Client: The site mixes lysines with leucines and tyrosines, so a binder must cover greasy surface without stranding positive charges. How does my nanobody approach that? The target is a bacterial polymerase nucleotidyl transferase domain-containing protein.

Target: MKSILKKTLKEVVAKITKHLNPEKIILFGSYAYGKPGEDSDLDLFIVMESDERASKRRIKVSRLFWDRQMPMDFVVKTPSEVSERLAMGDPFVKKIIEKGKILYERKIN

Starting nanobody: QVQLQESGGGLVQAGGSLRLSCAASGNISDFNKVGWYRQAPGKEREFVASIIVVLGPDYADSVKGRFTISRDNAKNTVYLQMNSLKPEDTAVYYCAVSRLLFAEDDDDYNYWGQGTQVTVSS

Folding the sequences together gives this model.
């Protein structure tokens, strides 16, 4: 189980960074906070610039993982959307930023 | 800013044991990967062991079965129990922490310790 999880998370980082230009990739939900069950999704939060609406972004990311061995859910927000939701006190985004596990972060310069 | 301080190194005969400690001045639960690396004279620094949050411990093949990494979040300390030591284990041992789950290169780590010498005599 943990070797499949490690392989899957490394594949997430590799494929998203290769095909998209993320600023940050964060694991959240039960795999990040404690107690995943057998049917738990890998919940992945991706911060990247995009001109597309949120549902199109999610579909684009999902297509990179067509052969996945684990169920995955993706949330894709732009950096300004993240800033806006944090300023409004959105508890969903706040928990992800504060308690989520960073898989990838673009290096400054 | 977090400072890391290793201790527990020293001289030991082959077959012996040592326990390394890495004390952090800050909260190690803020980091997603903690690890031990080592560097022998004239060689590149190499991976020894790590704990990645959600994934658990991982070991270099050369130490698997002999070394055990652990951490105590309440004491802000990471440990490396080293058993069945060999002369090839002689090196300076460094602890490191990263906010990234998959830190690999030196600059992926936010903080490094100063190192502790381990010398295994035959």
């Amino acid at each position: 189980m943990k070797s499949i999880l490690k392989k899957t998370l490394k594949e997430v980082v590799a494929k998203i960074t290769k095909h998209l230009n993320p600023e940050k990739i964060i694991l959240f939900g039960s795999y990040a906070y404690g107690k995943p069950g057998e049917d738990s999704d890998l919940d992945l939060f991706i911060v990247m610039e995009s001109d597309e609406r949120a549902s199109k972004r999610r579909i684009k990311v999902s297509r990179l993982f067509w052969d996945r061995q684990m169920p995955m859910d993706f949330v894709v927000k732009t950096p300004s959307e993240v800033s806006e939701r944090l300023a409004m006190g959105d508890p969903f985004v706040k928990k992800i930023i504060e308690k989520g596990k960073i898989l990838y972060e673009r290096k400054i310069n | 800013q977090v400072q890391l301080q290793e201790s527990g190194g020293g001289l030991v005969q082959a077959g012996g044991s040592l326990r390394l400690s890495c004390a952090a001045s800050g909260n190690i639960s803020d980091f997603n990967k903690v690890g031990w690396y080592r560097q022998a004279p004239g060689k590149e620094r190499e991976f020894v062991a790590s704990i990645i949050v959600v994934l658990g411990p991982d070991y270099a093949d050369s130490v698997k079965g002999r070394f055990t990494i652990s951490r105590d979040n309440a004491k802000n300390t990471v440990y490396l129990q080293m058993n069945s030591l060999k002369p090839e284990d002689t090196a300076v041992y460094y602890c490191a922490v990263s906010r990234l789950l998959f830190a690999e290169d030196d600059d992926d780590y936010n903080y490094w310790g100063q190192g502790t010498q381990v010398t295994v005599s035959s």

Consultant: Its CDR2 and CDR3 loops lay hydrophobic side chains across the target's helices and strands, while acidic residues pair with lysines. All structures and outcomes here are computed, not measured, and real binding may differ. Numbering is sequential along each chain, with no antibody scheme.

Client: The binder's Leu55, in CDR2, rests against target Leu5 and Lys6. Is Leu55→Gly a downgrade?

Consultant: Yes, a predicted downgrade, with no dependable binding position. Glycine probably leaves that helix face uncovered and makes the loop floppier.

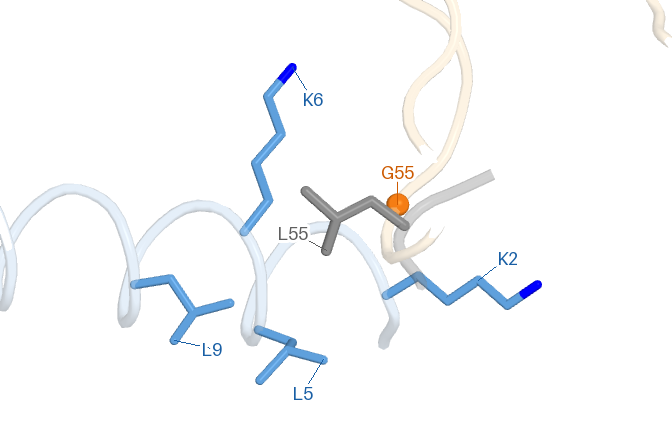
Leu55→Gly near target Leu5 and Lys6, with the old side chain gray, the new orange and target residues blue. Throughout, dashed lines are the polar contacts of just the one model drawn; the text follows the consensus of the predictions, so the two can differ.

Client: Binder Val54, also in CDR2, grazes target Lys2, Leu5, Leu27, Tyr31 and Ala32. Does Val54→Ala gain or lose affinity?

Consultant: It is predicted to lose affinity, and its placement becomes uncertain. Alanine may be too short to reach this largely hydrophobic patch.

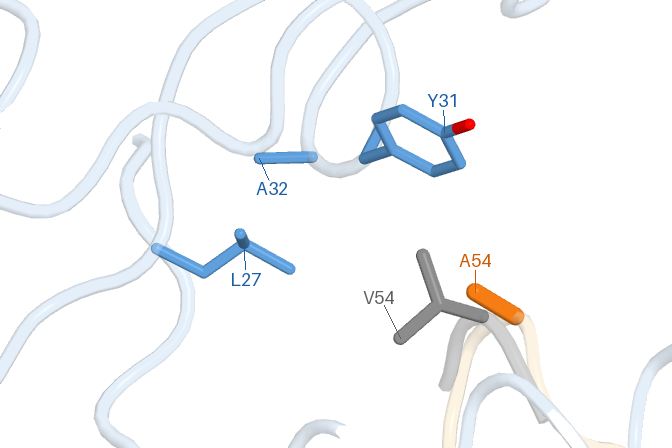
Val54→Ala beside target Leu27, Tyr31 and Ala32.

Client: Binder Asp58, in CDR2, forms a salt bridge with target Lys6. Does Asp58→Trp hurt or help?

Consultant: Neither, in the prediction, so the incumbent, our best design so far, stays. Tryptophan lies against target Ser3 and Lys6, perhaps making up in packing what it gives away in charge.

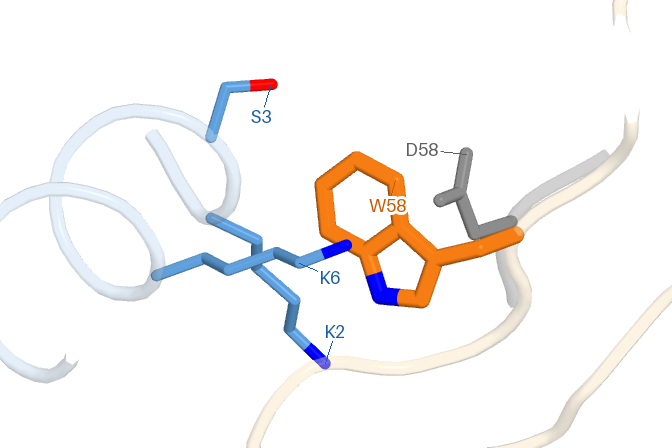
Asp58→Trp beside target Ser3 and Lys6.

Client: In CDR3, binder Phe102 sits against target Leu9, Lys10 and Val13. Would Phe102→Trp loosen the hold?

Consultant: Yes, the modelled hold loosens, and no clear arrangement emerges. The double ring may be too bulky against this helix.

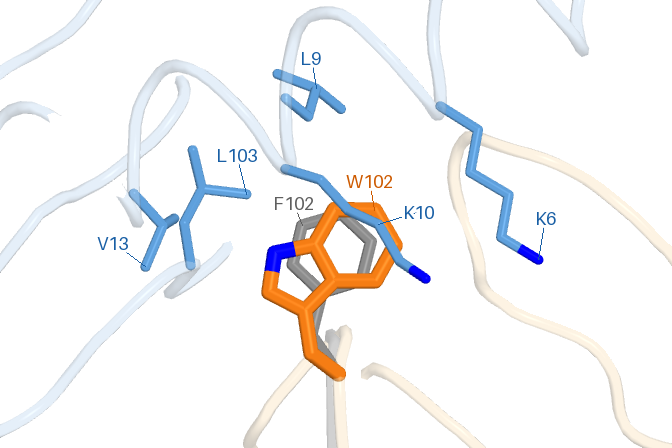
Phe102→Trp near target Leu9, Lys10 and Val13.

Client: Binder Leu101, in CDR3, nestles against target Lys101 and Leu103, and its backbone hydrogen-bonds to that of target Ile102. Does binding rise after Leu101→Phe?

Consultant: No, predicted binding falls, without a reliable fit. A rigid ring could push the backbone away from its partner strand.

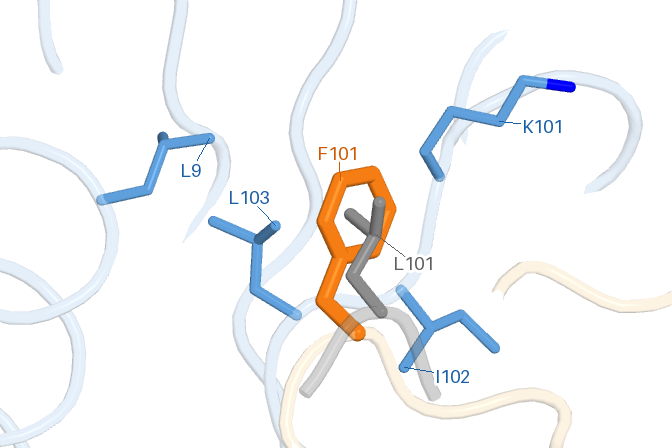
Leu101→Phe beside target Lys101, Ile102 and Leu103.

Client: Give me a call on Leu101→Tyr, at that same strand contact: keep, cut or indifferent?

Consultant: Cut; computed binding worsens and the docking is doubtful. Both aromatics fare poorly, which suggests ring shape matters more than the hydroxyl.

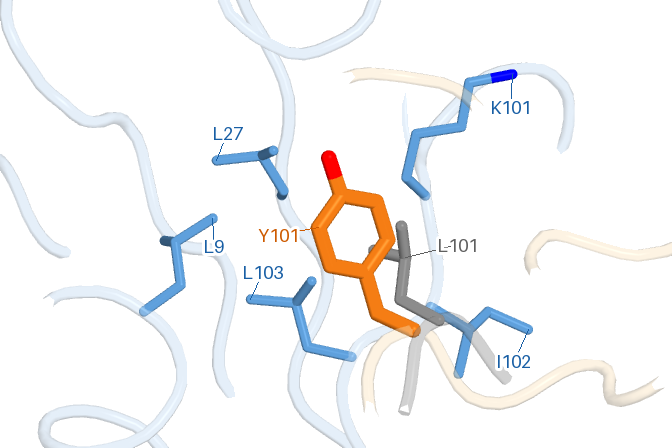
Leu101→Tyr near target Leu27, Lys101 and Leu103.

Client: Back to the binder's ring on target Leu9, Lys10 and Val13. Should Phe102→Tyr count as a downgrade?

Consultant: Yes, the prediction puts it below the incumbent and cannot place it securely. The hydroxyl adds length and polarity where there may be little room for either.

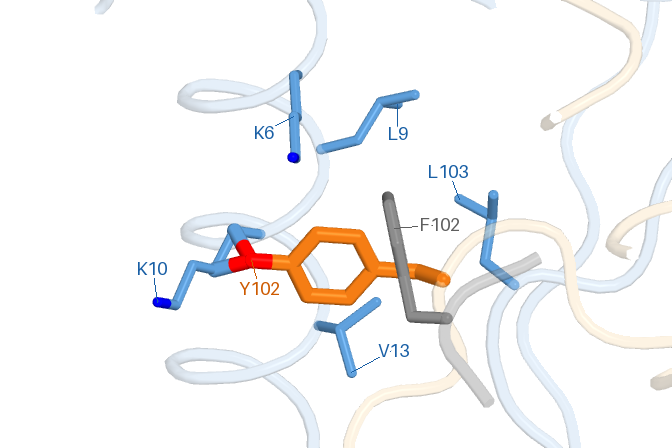
Phe102→Tyr near target Leu9, Lys10 and Val13.

Client: Binder Asp108, in CDR3, pairs its charge with target Lys107. Is Asp108→Tyr likely to gain or lose affinity?

Consultant: A loss is predicted, with no trustworthy complex. Neutral tyrosine cannot make the salt bridge, and neighbouring binder Asp107 apparently does not compensate.

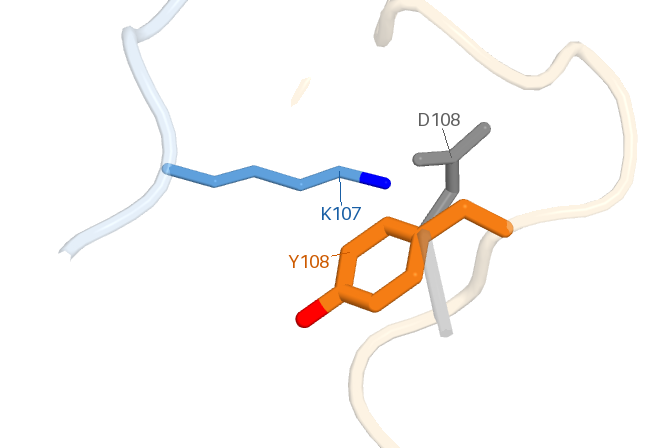
Asp108→Tyr near target Lys107, with the variant laid onto the earlier design's pose.

Client: Binder Val53, in CDR2, leans on target Lys101. Does Val53→Thr hurt or help binding?

Consultant: Neither is expected. Threonine keeps the contact, plausibly because it has valine's shape and a lysine neighbour tolerates a hydroxyl.

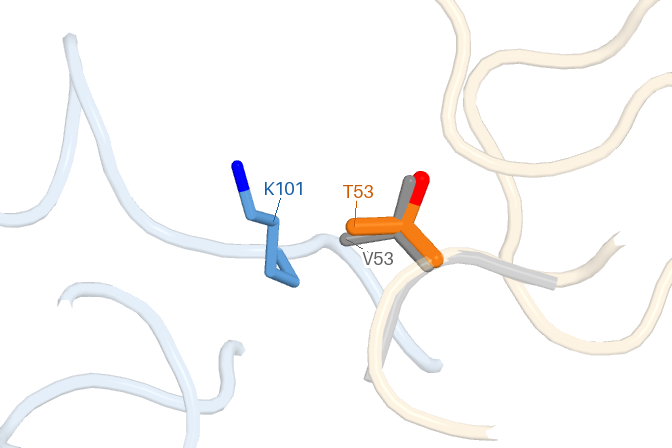
Val53→Thr beside target Lys101.

Client: Binder Gly56, in CDR2, just brushes target Lys2. Would you expect Gly56→Leu to loosen the grip?

Consultant: Yes, the predicted grip loosens, leaving no settled position. Such a faint contact explains little; the loop may need a bend that glycine makes easily.

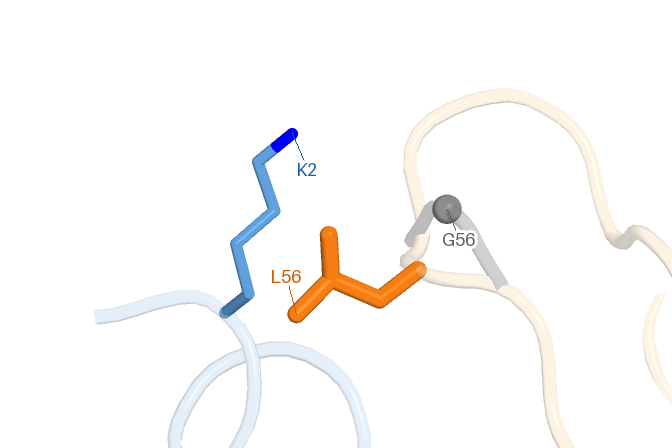
Gly56→Leu near target Lys2.

Client: Binder Val54 only skims the patch around target Leu27, Tyr31 and Ala32. Does binding rise with Val54→Trp?

Consultant: No, it falls in the model, and the fit becomes unreliable. Light contact need not mean there is room for a large ring.

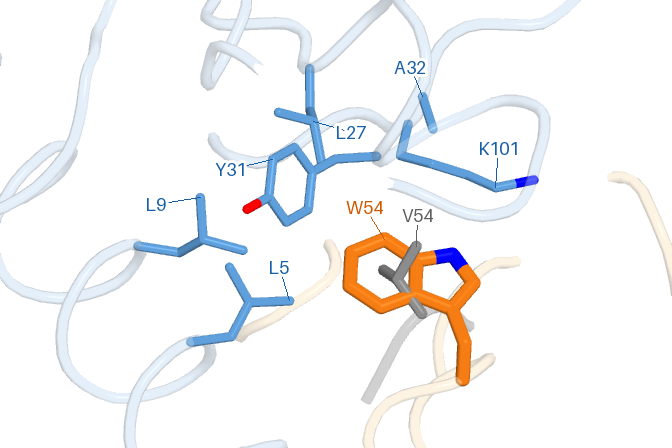
Val54→Trp near target Leu27, Tyr31, Ala32 and Lys101.

Client: What is your call on Gly56→Thr, again at the binder's faint contact with target Lys2?

Consultant: Cut; predicted binding worsens, with no convincing placement. A smaller, polar side chain also costs binding in the model, which supports a backbone role for glycine.

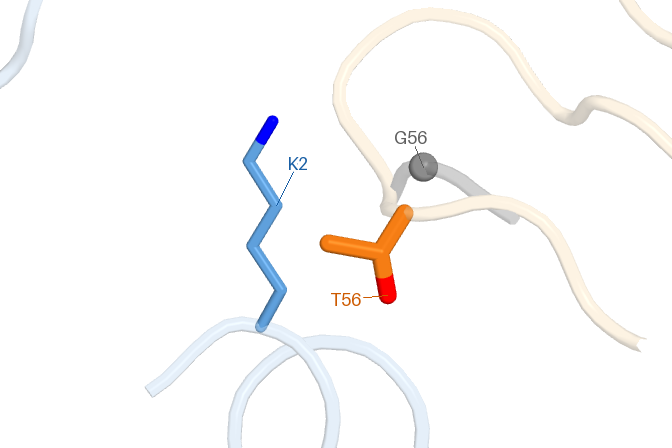
Gly56→Thr near target Lys2.

Client: Is Val54→Tyr a downgrade, where the binder's valine lightly meets target Leu27, Tyr31 and Ala32?

Consultant: Yes, a computed downgrade, with the binding geometry unresolved. Like tryptophan, tyrosine probably crowds the patch.

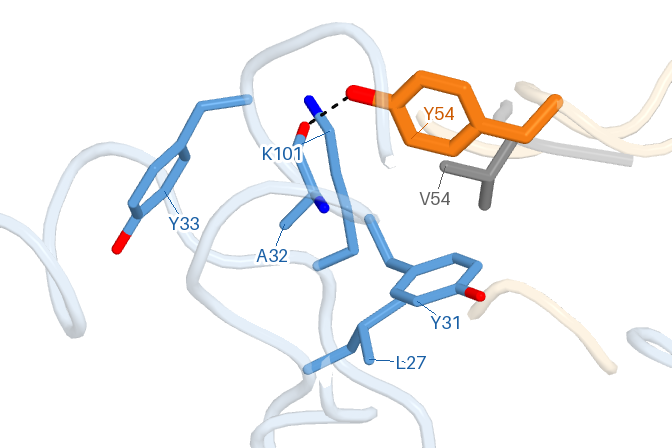
Val54→Tyr near target Leu27, Tyr31, Ala32 and Tyr33.

Client: And Val54→Pro, facing that same patch: more affinity or less?

Consultant: Less is predicted, again without a credible docking. Proline is close to valine in size, but it restricts the backbone and removes an amide hydrogen, possibly distorting CDR2.

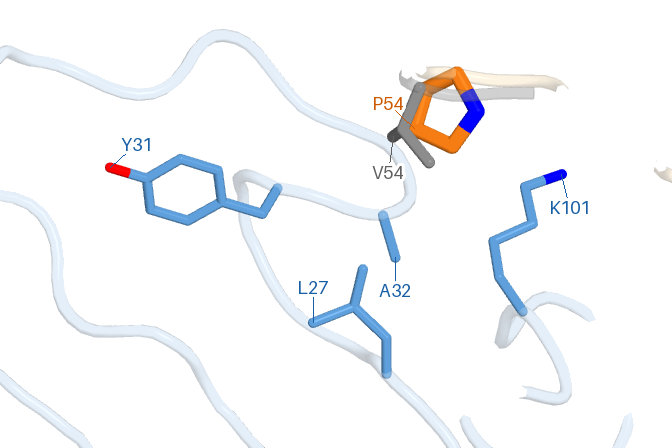
Val54→Pro near target Leu27, Tyr31 and Ala32.

Client: Does Val53→Ser hurt or help the binder where its valine meets target Lys101?

Consultant: Neither; modelled binding holds. Serine still touches Lys101, and binder Val54 now settles against that lysine too. Position 53 seems not to need a hydrophobic side chain. The starting design remains the incumbent.

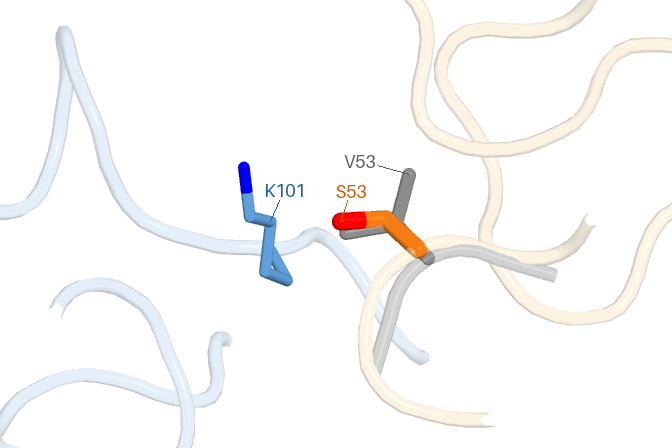
Val53→Ser beside target Lys101.

Client: Would Phe102→Leu, replacing the binder's ring against target Leu9, Lys10 and Val13, loosen the hold?

Consultant: No, the predicted hold tightens, and this design becomes the incumbent. Leucine keeps target Leu9 and Lys10, gives up Val13 and reaches Leu103. A smaller, branched hydrophobe probably seats better between helix and strand, consistent with both larger aromatics faring worse.

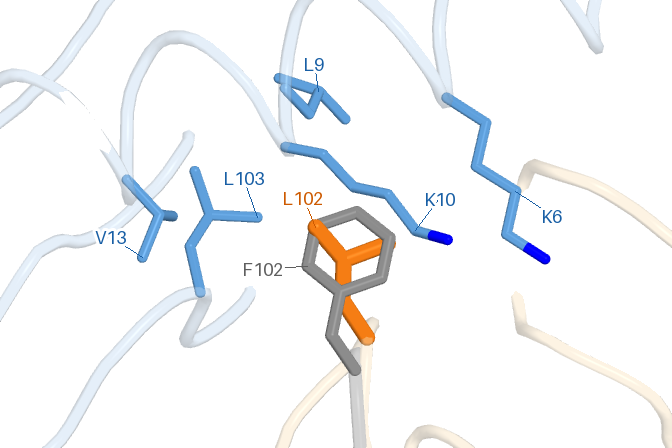
Phe102→Leu near target Leu9, Lys10, Val13 and Leu103.

Client: With binder Leu102 in place, Val54 lightly touches target Lys2, Tyr31, Ala32 and Lys101. Does binding rise after Val54→Ile?

Consultant: Yes, predicted binding rises, making this the incumbent. Isoleucine keeps those light contacts and also grazes target Leu27, while binder Leu102 loses its contact with Leu103. The contacts alone hardly explain the gain. Isoleucine may offer a little more reach while preserving valine's branching, which alanine, proline and the aromatics lack.

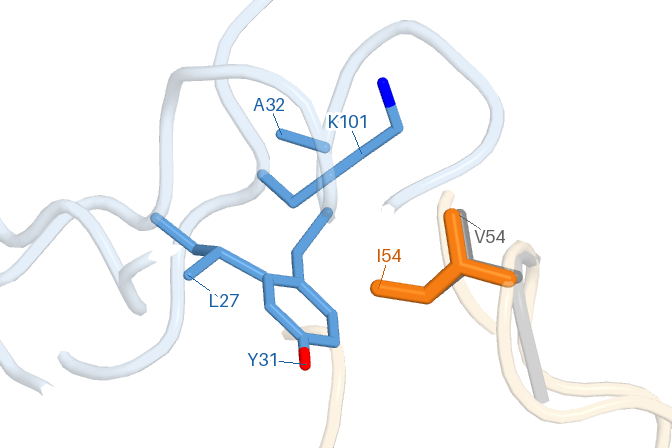
Val54→Ile near target Leu27, Tyr31, Ala32 and Lys101.

Client: Which design is best overall?

Consultant: The one carrying both Phe102→Leu and Val54→Ile. It is predicted to bind far better than the start, though confidence in its interface is only moderate.

Final nanobody: QVQLQESGGGLVQAGGSLRLSCAASGNISDFNKVGWYRQAPGKEREFVASIIVILGPDYADSVKGRFTISRDNAKNTVYLQMNSLKPEDTAVYYCAVSRLLLAEDDDDYNYWGQGTQVTVSS

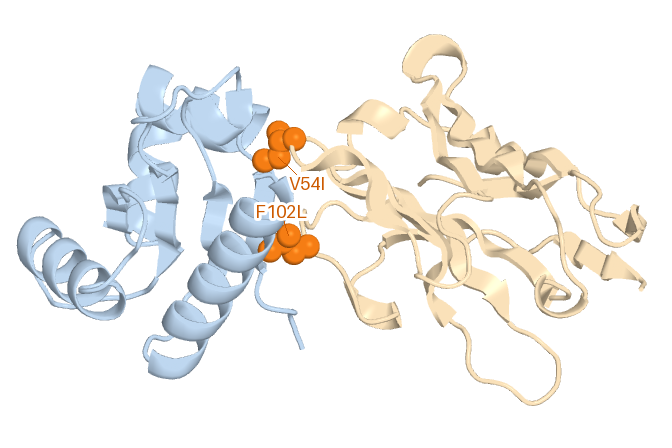
The final complex, with the target pale blue, the binder pale orange and the changed side chains, Ile54 and Leu102, as orange spheres.

Client: So what does this target want from a binder?

Consultant: The predictions favor medium-sized aliphatic side chains at the centre. In CDR3, that means binder Leu101 against target Lys101 and Leu103, with its backbone bonded to Ile102, and binder Leu102 against target Leu9 and Lys10. In CDR2, it means binder Leu55 on target Leu5 and Lys6, and Ile54 near target Leu27, Tyr31 and Ala32, with glycine kept at 56.

Around the edge, they favor keeping binder Asp108 paired with target Lys107. Binder Glu104 and Asp107 pair with target Lys10 and Lys107, and binder Leu100 covers target Ile102 and Tyr104, but these positions are untested. Binder position 53 tolerates small polar residues, and 58 accepts tryptophan, with no predicted gain.

They argue against aromatic rings at binder positions 54, 101 and 102, alanine or proline at 54, glycine at 55, leucine or threonine at 56, and giving up the charge at 108 for tyrosine.